# Reshaping a nanobody against a phosphopantetheine-binding protein

A serine flanked by an aspartate and a leucine marks the binding site on this target, a phosphopantetheine-binding protein from Eubacteriales. In such proteins, that serine typically carries the phosphopantetheine arm.

Target sequence: MALTIEALRALLAEACGEAEAGMPGTDLLERELLDSLALILLLEGLEDRGIELSPARLPRETFRTAESILEAVERAARESGDGISRTF

Starting nanobody: EVQLVESGGGLVQPGGSLTLSCAASGSISSGALMAWYRQAPGKKRELVAGITSPIYIYYADSVKGRFTISRDNAKNSVYLQMNSLRAEDTAVYYCAVFDIELHGEIHWGQGTLVTVSS

Folding the sequences together gives this model.
Amino acid sequence: MALTIEALRALLAEACGEAEAGMPGTDLLERELLDSLALILLLEGLEDRGIELSPARLPRETFRTAESILEAVERAARESGDGISRTF
Amino acid sequence: EVQLVESGGGLVQPGGSLTLSCAASGSISSGALMAWYRQAPGKKRELVAGITSPIYIYYADSVKGRFTISRDNAKNSVYLQMNSLRAEDTAVYYCAVFDIELHGEIHWGQGTLVTVSS
């Protein structure tokens, strides 16, 4: 499943209730845009797109920017598809 | 380490009202989300309502204007007032707590069944 950075930024603006959260370069943690409610809404939006993140297994810094979130999304997608034993 | 106990579920007629309660044991920060989810048979669990403070409240579109979430920090409790109930509100309702500051997973209650039927 390919989530684009543009789709993720739209989701962030919606989840945080602020257009700033969807703008390029926004530091979601510094700007205090991603509180507990916003994070849950983000996770719900990702789940609606077939993407499952577990915040308990991720560093807080994962949620600093749209780019770091997308990196975690892409990693989670590879791990779900990689449940078979690795070959050399 | 938070434990959640729901109560208040039951059988109610369409158009009726019901109040769900959830008491949390353990420490919950003032910024933690307290929320209600529901899961109807054969459907995915969905977020119904959430509250972090008196002015930061979320409702799913399907329940807006009918359900009211509230929180009593002195009792470590969250409530869901459900009015104008419909058959499609039938589900197991789960209390949930989430605190981004604790890097935590969502803590779930065991669920309380709400049945809306004539």
């Amino acid at each position: 499943m390919a989530l684009t950075i543009e789709a993720l930024r739209a989701l962030l603006a919606e989840a945080c209730g602020e257009a700033e959260a969807g703008m390029p370069g926004t530091d979601l943690l510094e700007r205090e845009l991603l509180d507990s409610l916003a994070l849950i809404l983000l996770l719900e939006g990702l789940e609606d797109r077939g993407i499952e993140l577990s915040p308990a297994r991720l560093p807080r810094e994962t949620f600093r920017t749209a780019e770091s979130i997308l990196e975690a999304v892409e990693r989670a997608a590879r791990e779900s598809g990689d449940g078979i034993s690795r070959t050399f | 380490e938070v434990q959640l106990v729901e109560s208040g579920g039951g059988l109610v007629q369409p158009g009726g009202s019901l109040t769900l309660s959830c008491a949390a044991s353990g420490s919950i920060s003032s910024g933690a989300l307290m929320a209600w989810y529901r899961q109807a048979p054969g459907k995915k669990r969905e977020l119904v309502a959430g509250i972090t403070s008196p002015i930061y409240i979320y409702y799913a579109d399907s329940v807006k204007g009918r359900f009211t979430i509230s929180r009593d920090n002195a009792k470590n409790s969250v409530y869901l007032q459900m009015n104008s109930l419909r058959a499609e509100d039938t589900a197991v309702y789960y209390c949930a707590v989430f605190d981004i500051e604790l890097h935590g997973e969502i803590h779930w209650g065991q669920g309380t069944l709400v049945t809306v039927s004539s």

Every structure and outcome here comes from prediction, and none from measurement. Residues are numbered sequentially along each chain, without an antibody numbering scheme.

In the starting model, binder L33 in CDR1 and F98 and I100 in CDR3 surround the serine, target S36. Binder Y58 in CDR2 lies on target L37 and L41 in the same helix, while CDR3 also reaches a second patch at target A56 and R60. Each trial makes several replacements in the best binder so far, called the reference, and is judged against it.

## Around the target's serine

Trial 1: What do I100L and H103Y do in CDR3?

Result: Predicted affinity falls. In the reference, I100 rests against target L34, D35, S36 and L39, with a backbone hydrogen bond to S36, and binder H103 lies on target R60. The variant cannot be placed reliably, so its new contacts are unknown.

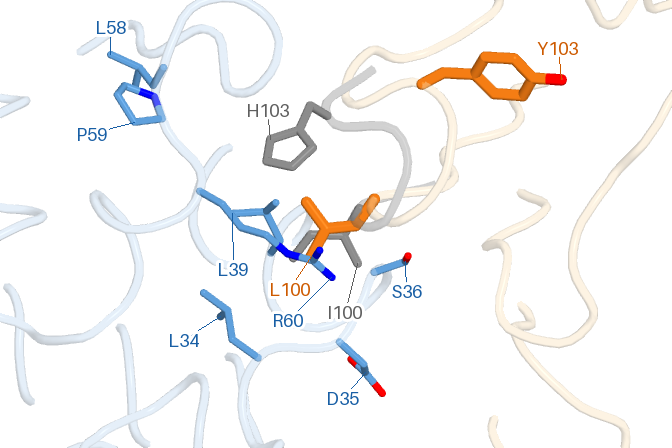
I100L and H103Y near target S36, L39 and R60, with old side chains gray, new ones orange and target residues blue. Here and below, any dashes link polar atoms that lie close in one sampled model; some don't hold up in repeat predictions, and the text doesn't count them.

Trial 2: How does the binder fare with two tyrosines, F98Y and G104Y?

Result: The calculation disfavors the pair. F98 covers target S36, L39 and I40, while binder G104 grazes target P55 and A56. No dependable binding mode emerges afterward. A hydroxyl on a largely nonpolar surface could be costly, as could a ring replacing glycine.

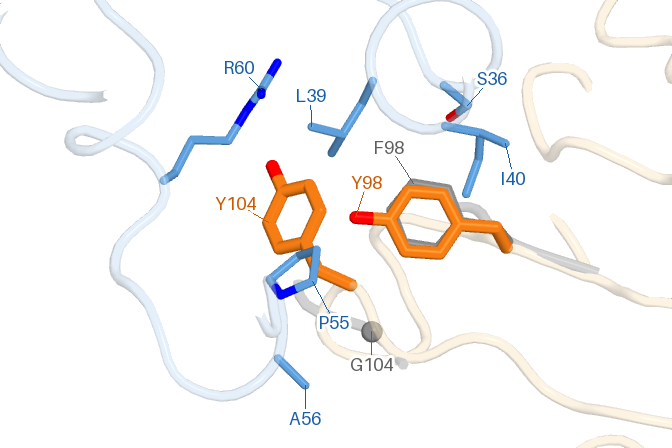
F98Y and G104Y laid onto the earlier design's pose, near target L39, I40, P55 and A56.

Trial 3: What about smaller side chains, I100A and H103V?

Result: This variant is inferior by the score, and its position on the target is uncertain. Alanine probably fills less of the space that I100 occupies beside target L34 and L39, and valine lacks the ring that H103 sets against target R60.

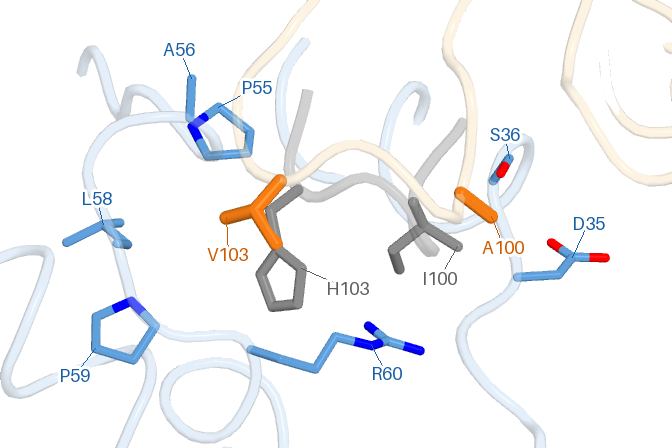
I100A and H103V overlaid on the earlier design's pose, with target D35, S36 and R60.

Trial 4: What follows from L33A with D99S?

Result: Predicted affinity is lower. L33 spans target S36, L37 and I40, whereas binder D99 only brushes target S36. Without a trustworthy model of the new complex, the loss cannot be assigned to either replacement.

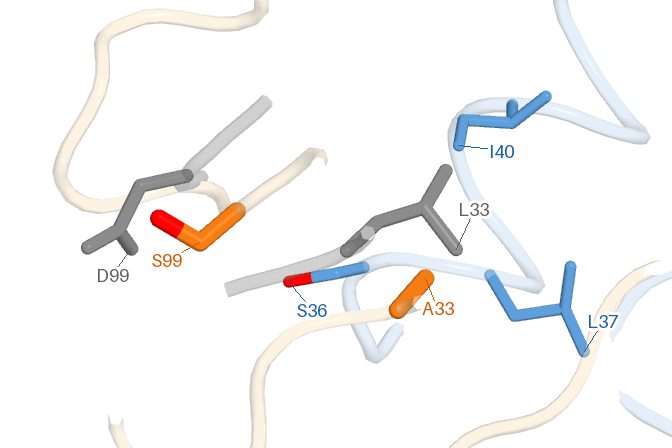
L33A and D99S beside target S36, L37 and I40.

Trial 5: How do L33V, Y58F and G104R act together?

Result: They are expected to reduce affinity. The replacements shorten the side chain over target S36, L37 and I40, remove a hydroxyl from the ring on target L37 and L41, and add a long cation near target P55 and A56. The resulting arrangement is too uncertain to show which matters.

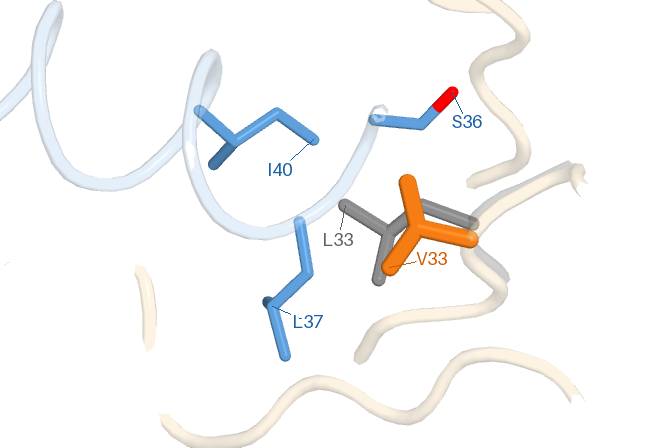
L33V with target S36, L37 and I40.

Trial 6: What happens with G31I and I106G?

Result: The design is disfavored by the calculation and has no reliable placement. G31 scarcely meets target S36 in the reference, while binder I106 leans on target I40. Removing that nonpolar side chain is one plausible cost.

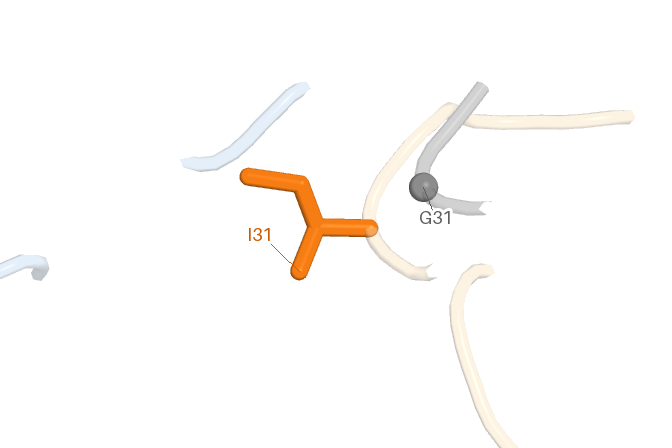
G31I, with no target residue close enough to be drawn.

## The CDR2 and CDR3 flanks

Trial 7: What is the effect of two arginines, Y56R and G104R?

Result: Predicted affinity rises sharply, and this design becomes the reference. Y56 hardly reaches target L37, but R56 contacts target D35 and L37, forms a salt bridge with D35 and hydrogen-bonds to the target backbone at A15 and C16.

On the other flank, G104 only skims the surface. R104 lies on target P55, hydrogen-bonds to the target backbone at P55 and L58, and makes a main-chain hydrogen bond with the backbone of target A56. Arginine's reach and multiple donors seem suited to the carboxylate and backbone carbonyls here. Neither replacement is isolated, and G104R also appears in the disfavored trial 5.

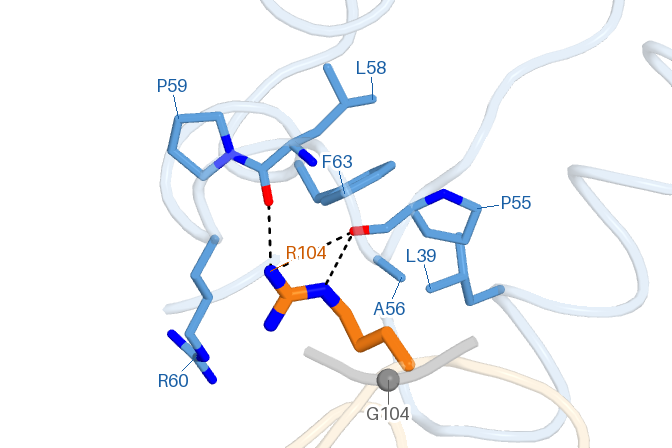
G104R among target P55, A56, L58, R60 and F63.

Trial 8: How does the reference respond to L33G, T52V and Y58F?

Result: The variant is inferior by the score. V52 keeps threonine's contact with target L37, and binder F58 still covers target L37 and L41. G33, however, gives up target L37 and I40 and barely reaches S36. Binder F98 gains a backbone hydrogen bond to that serine, but binder R56 loses its bond to target C16, and binder I106 leaves target I40. Thinner packing along the helix is a likely explanation.

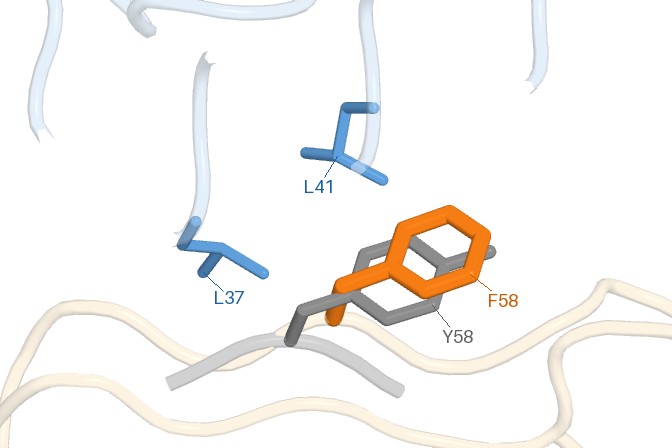
Y58F beside target L37 and L41.

Trial 9: What comes of T52D, Y58R and I100V?

Result: Predicted affinity is far lower, and the complex is no longer modelled with confidence. T52 and Y58 both lie on target L37, so charges at these positions may suit the leucine poorly. Valine also trims a carbon from the side chain that meets target L34 and L39.

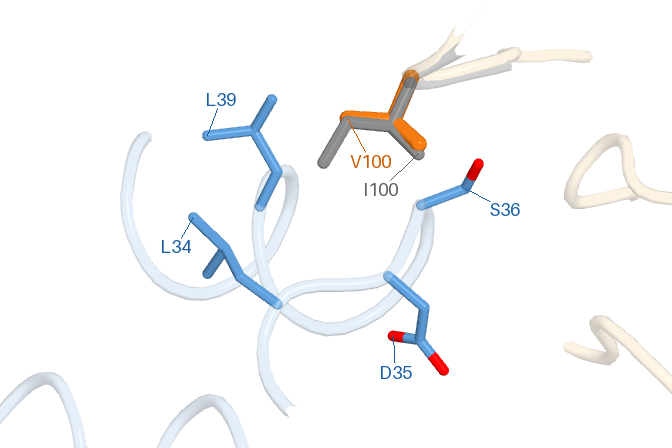
I100V with target L34, D35, S36 and L39.

Trial 10: Where do L33H and E105Y leave the design?

Result: They are strongly disfavored by the calculation, which yields no convincing binding mode. E105 has only a glancing contact with target A56, whereas binder L33 sits on target S36, L37 and I40. A polar ring may fit that mostly hydrophobic spot badly, though the tyrosine could also contribute.

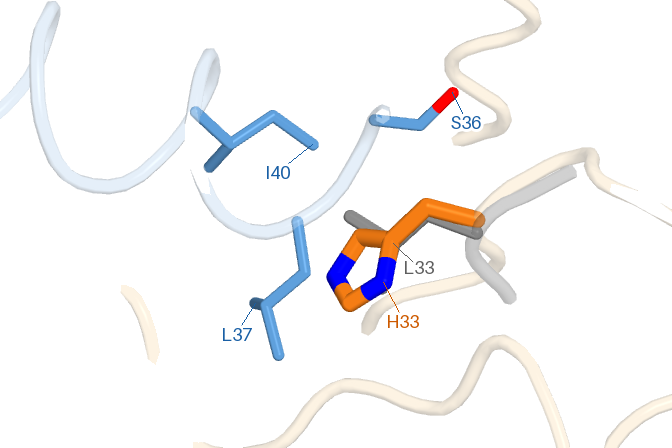
L33H near target S36, L37 and I40.

Trial 11: What do the aromatic replacements T52W and E101Y bring?

Result: Predicted affinity falls steeply. Position 52 shifts from target L37 to D35 and S36. Y101 touches target R60 but cannot keep the glutamate's salt bridge. Binder L47 picks up target E44, while binder R104 loses its main-chain bond to target A56. The lost charge pair and the tryptophan's bulk are both possible causes.

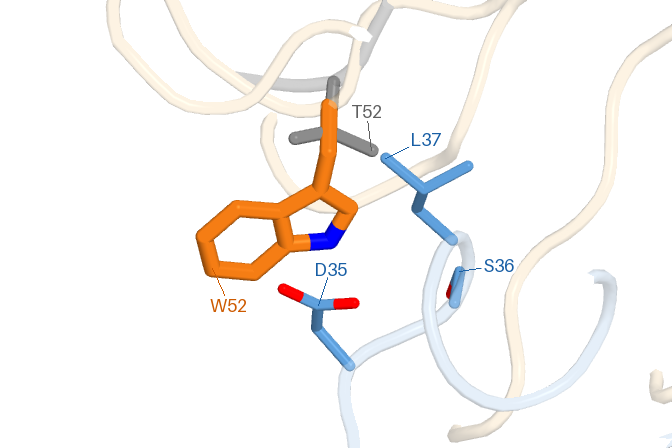
T52W beside target D35, S36 and L37.

Trial 12: How do Y58N and H103D compare with the reference?

Result: The pair is superior by the score and is carried forward. N58 contacts target L37 and L41 as the tyrosine does, and binder position 103 stays at the fringe of target A56. Binder E105 now settles against that alanine, but these small differences do not clearly explain the gain.

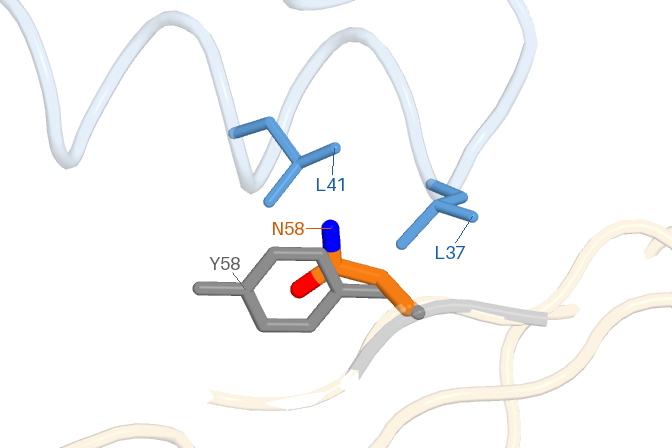
Y58N with target L37 and L41.

## The helix face and the patch around target P55

Trial 13: What changes with L33A, E101D and I106F?

Result: The combination is expected to enhance affinity and becomes the reference. A33 keeps target S36 and L37 but releases I40, which binder F106 contacts in place of isoleucine. D101 preserves the salt bridge to target R60, and binder R104 gains contact with target F63. The larger ring may compensate for the smaller alanine. L33A is also part of the disfavored trial 4, so its value may depend on its company.

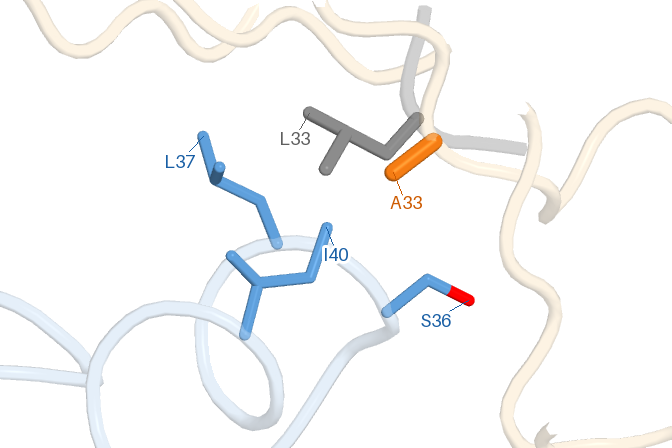
L33A near target S36, L37 and I40.

Trial 14: What if N58Y and R104G restore two starting residues?

Result: Predicted affinity is lower. Position 58 touches the same two target leucines either way. G104 forfeits the arginine's hydrogen bonds to target P55, A56 and L58 and its packing against P55, R60 and F63, and binder I100 loses target L34. The contacts point to the missing arginine as the likelier cause.

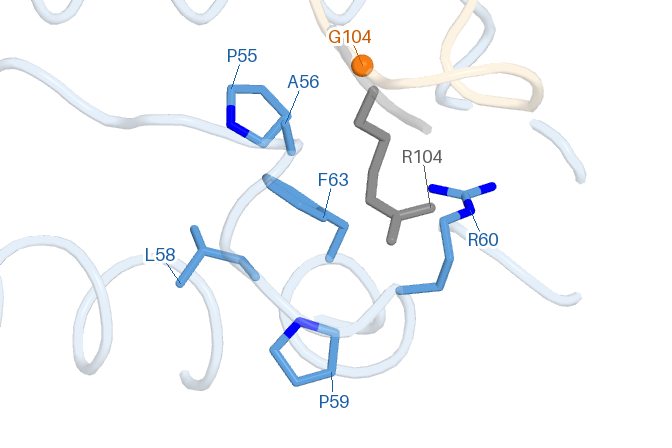
R104G with target P55, A56, L58, R60 and F63.

Trial 15: And if N58Y is paired with A33V?

Result: Predicted affinity is essentially unchanged, so the reference stays. V33 adds target I40 to the alanine's contacts, binder Y58 keeps target L37 and L41, and binder I100 regains target D35. Both replacements appear tolerated, unless their effects cancel, which adds to the suspicion on R104G in trial 14.

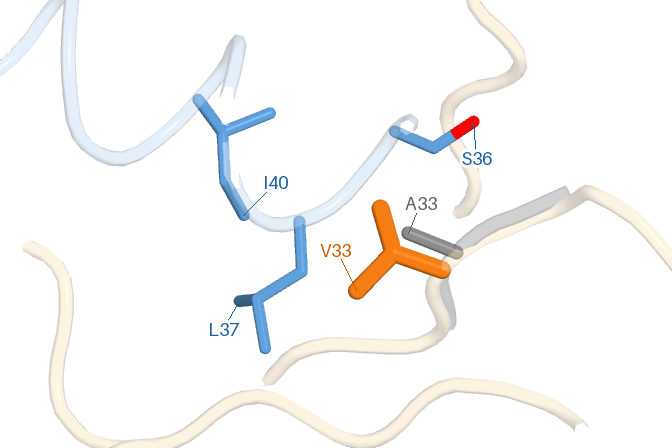
A33V beside target S36, L37 and I40.

Trial 16: How do the charge changes A33D and E105R play out?

Result: The variant is far inferior by the score. D33 touches target S36 and L37 and adds I40, and R105 lies on target A56 as the glutamate does, so lost contacts are not the explanation. Burying a carboxylate against nonpolar residues, or bringing a positive charge toward target R60, may be the cost.

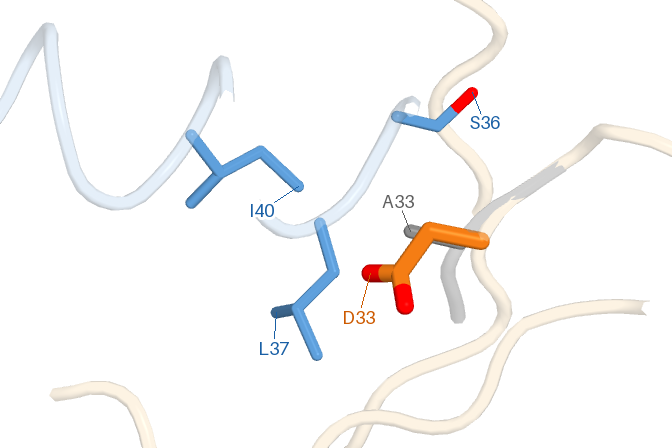
A33D with target S36, L37 and I40.

Trial 17: What do R56Q, R104M and F106M do?

Result: They are expected to reduce affinity greatly. Q56 loses the salt bridge to target D35 and the hydrogen bond to target A15. M104 still meets target P55 and F63 and keeps the main-chain bond to A56, but lacks the bonds to the P55 and L58 backbone. M106 stays on target I40, while binder N58 loses target L37. Packing alone seems a poor substitute for the arginines' polar contacts.

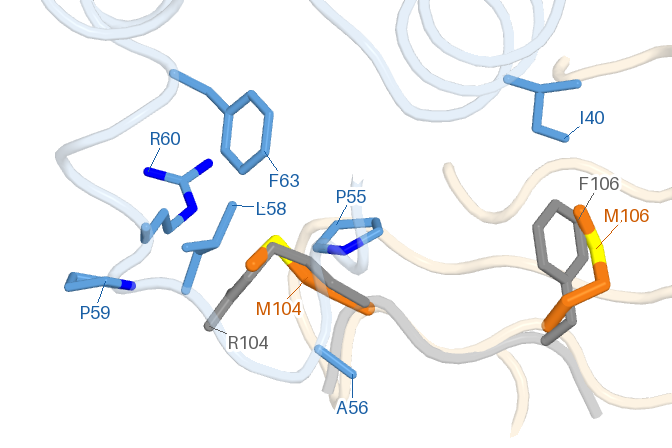
R104M and F106M near target I40, P55, L58 and F63.

Trial 18: What is the outcome of R104H with E105G?

Result: The calculation strongly disfavors them. H104 retains the main-chain bond to target A56 and contact with R60, but loses target P55, L58 and F63. G105 nearly lets go of target A56. Histidine is probably too short to stand in for arginine, and glycine may loosen the loop.

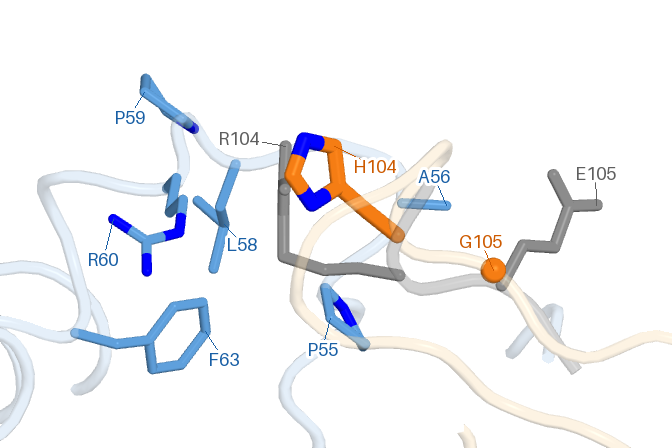
R104H and E105G among target P55, A56, L58 and R60.

## The whole interface

The best design overall comes from trial 13, with predicted affinity far higher than at the start. It carries L33A, Y56R, Y58N, E101D, H103D, G104R and I106F.

Final nanobody: EVQLVESGGGLVQPGGSLTLSCAASGSISSGAAMAWYRQAPGKKRELVAGITSPIRINYADSVKGRFTISRDNAKNSVYLQMNSLRAEDTAVYYCAVFDIDLDREFHWGQGTLVTVSS

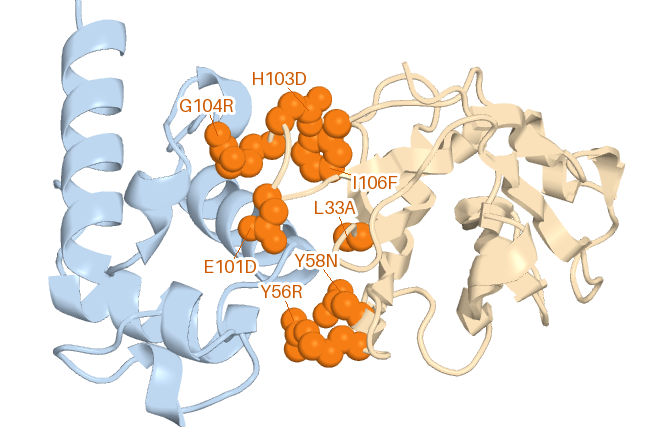
The final complex, with the target pale blue, the binder pale orange and side chains that differ from the start as orange spheres.

What does this target want from a binder? The predictions favor a nonpolar center with charged anchors on its flanks, although each position's role is inferred from combined replacements. At the center, binder F98, I100 and F106 together cover target L34, S36, L39 and I40, with alanine or valine at binder position 33 beside target L37. On the flanks, binder R56 pairs with target D35, binder R104 bonds to the target backbone at P55 and L58, and an acid at binder position 101 meets target R60. Threonine at binder position 52 and asparagine or tyrosine at 58 complete the cover of target L37.

The predictions disfavor combinations that remove the arginines or the acid at 101, put glycine, histidine or aspartate at 33, alter F98 or I100, or bring bulk to 52 or charge to 52 and 58.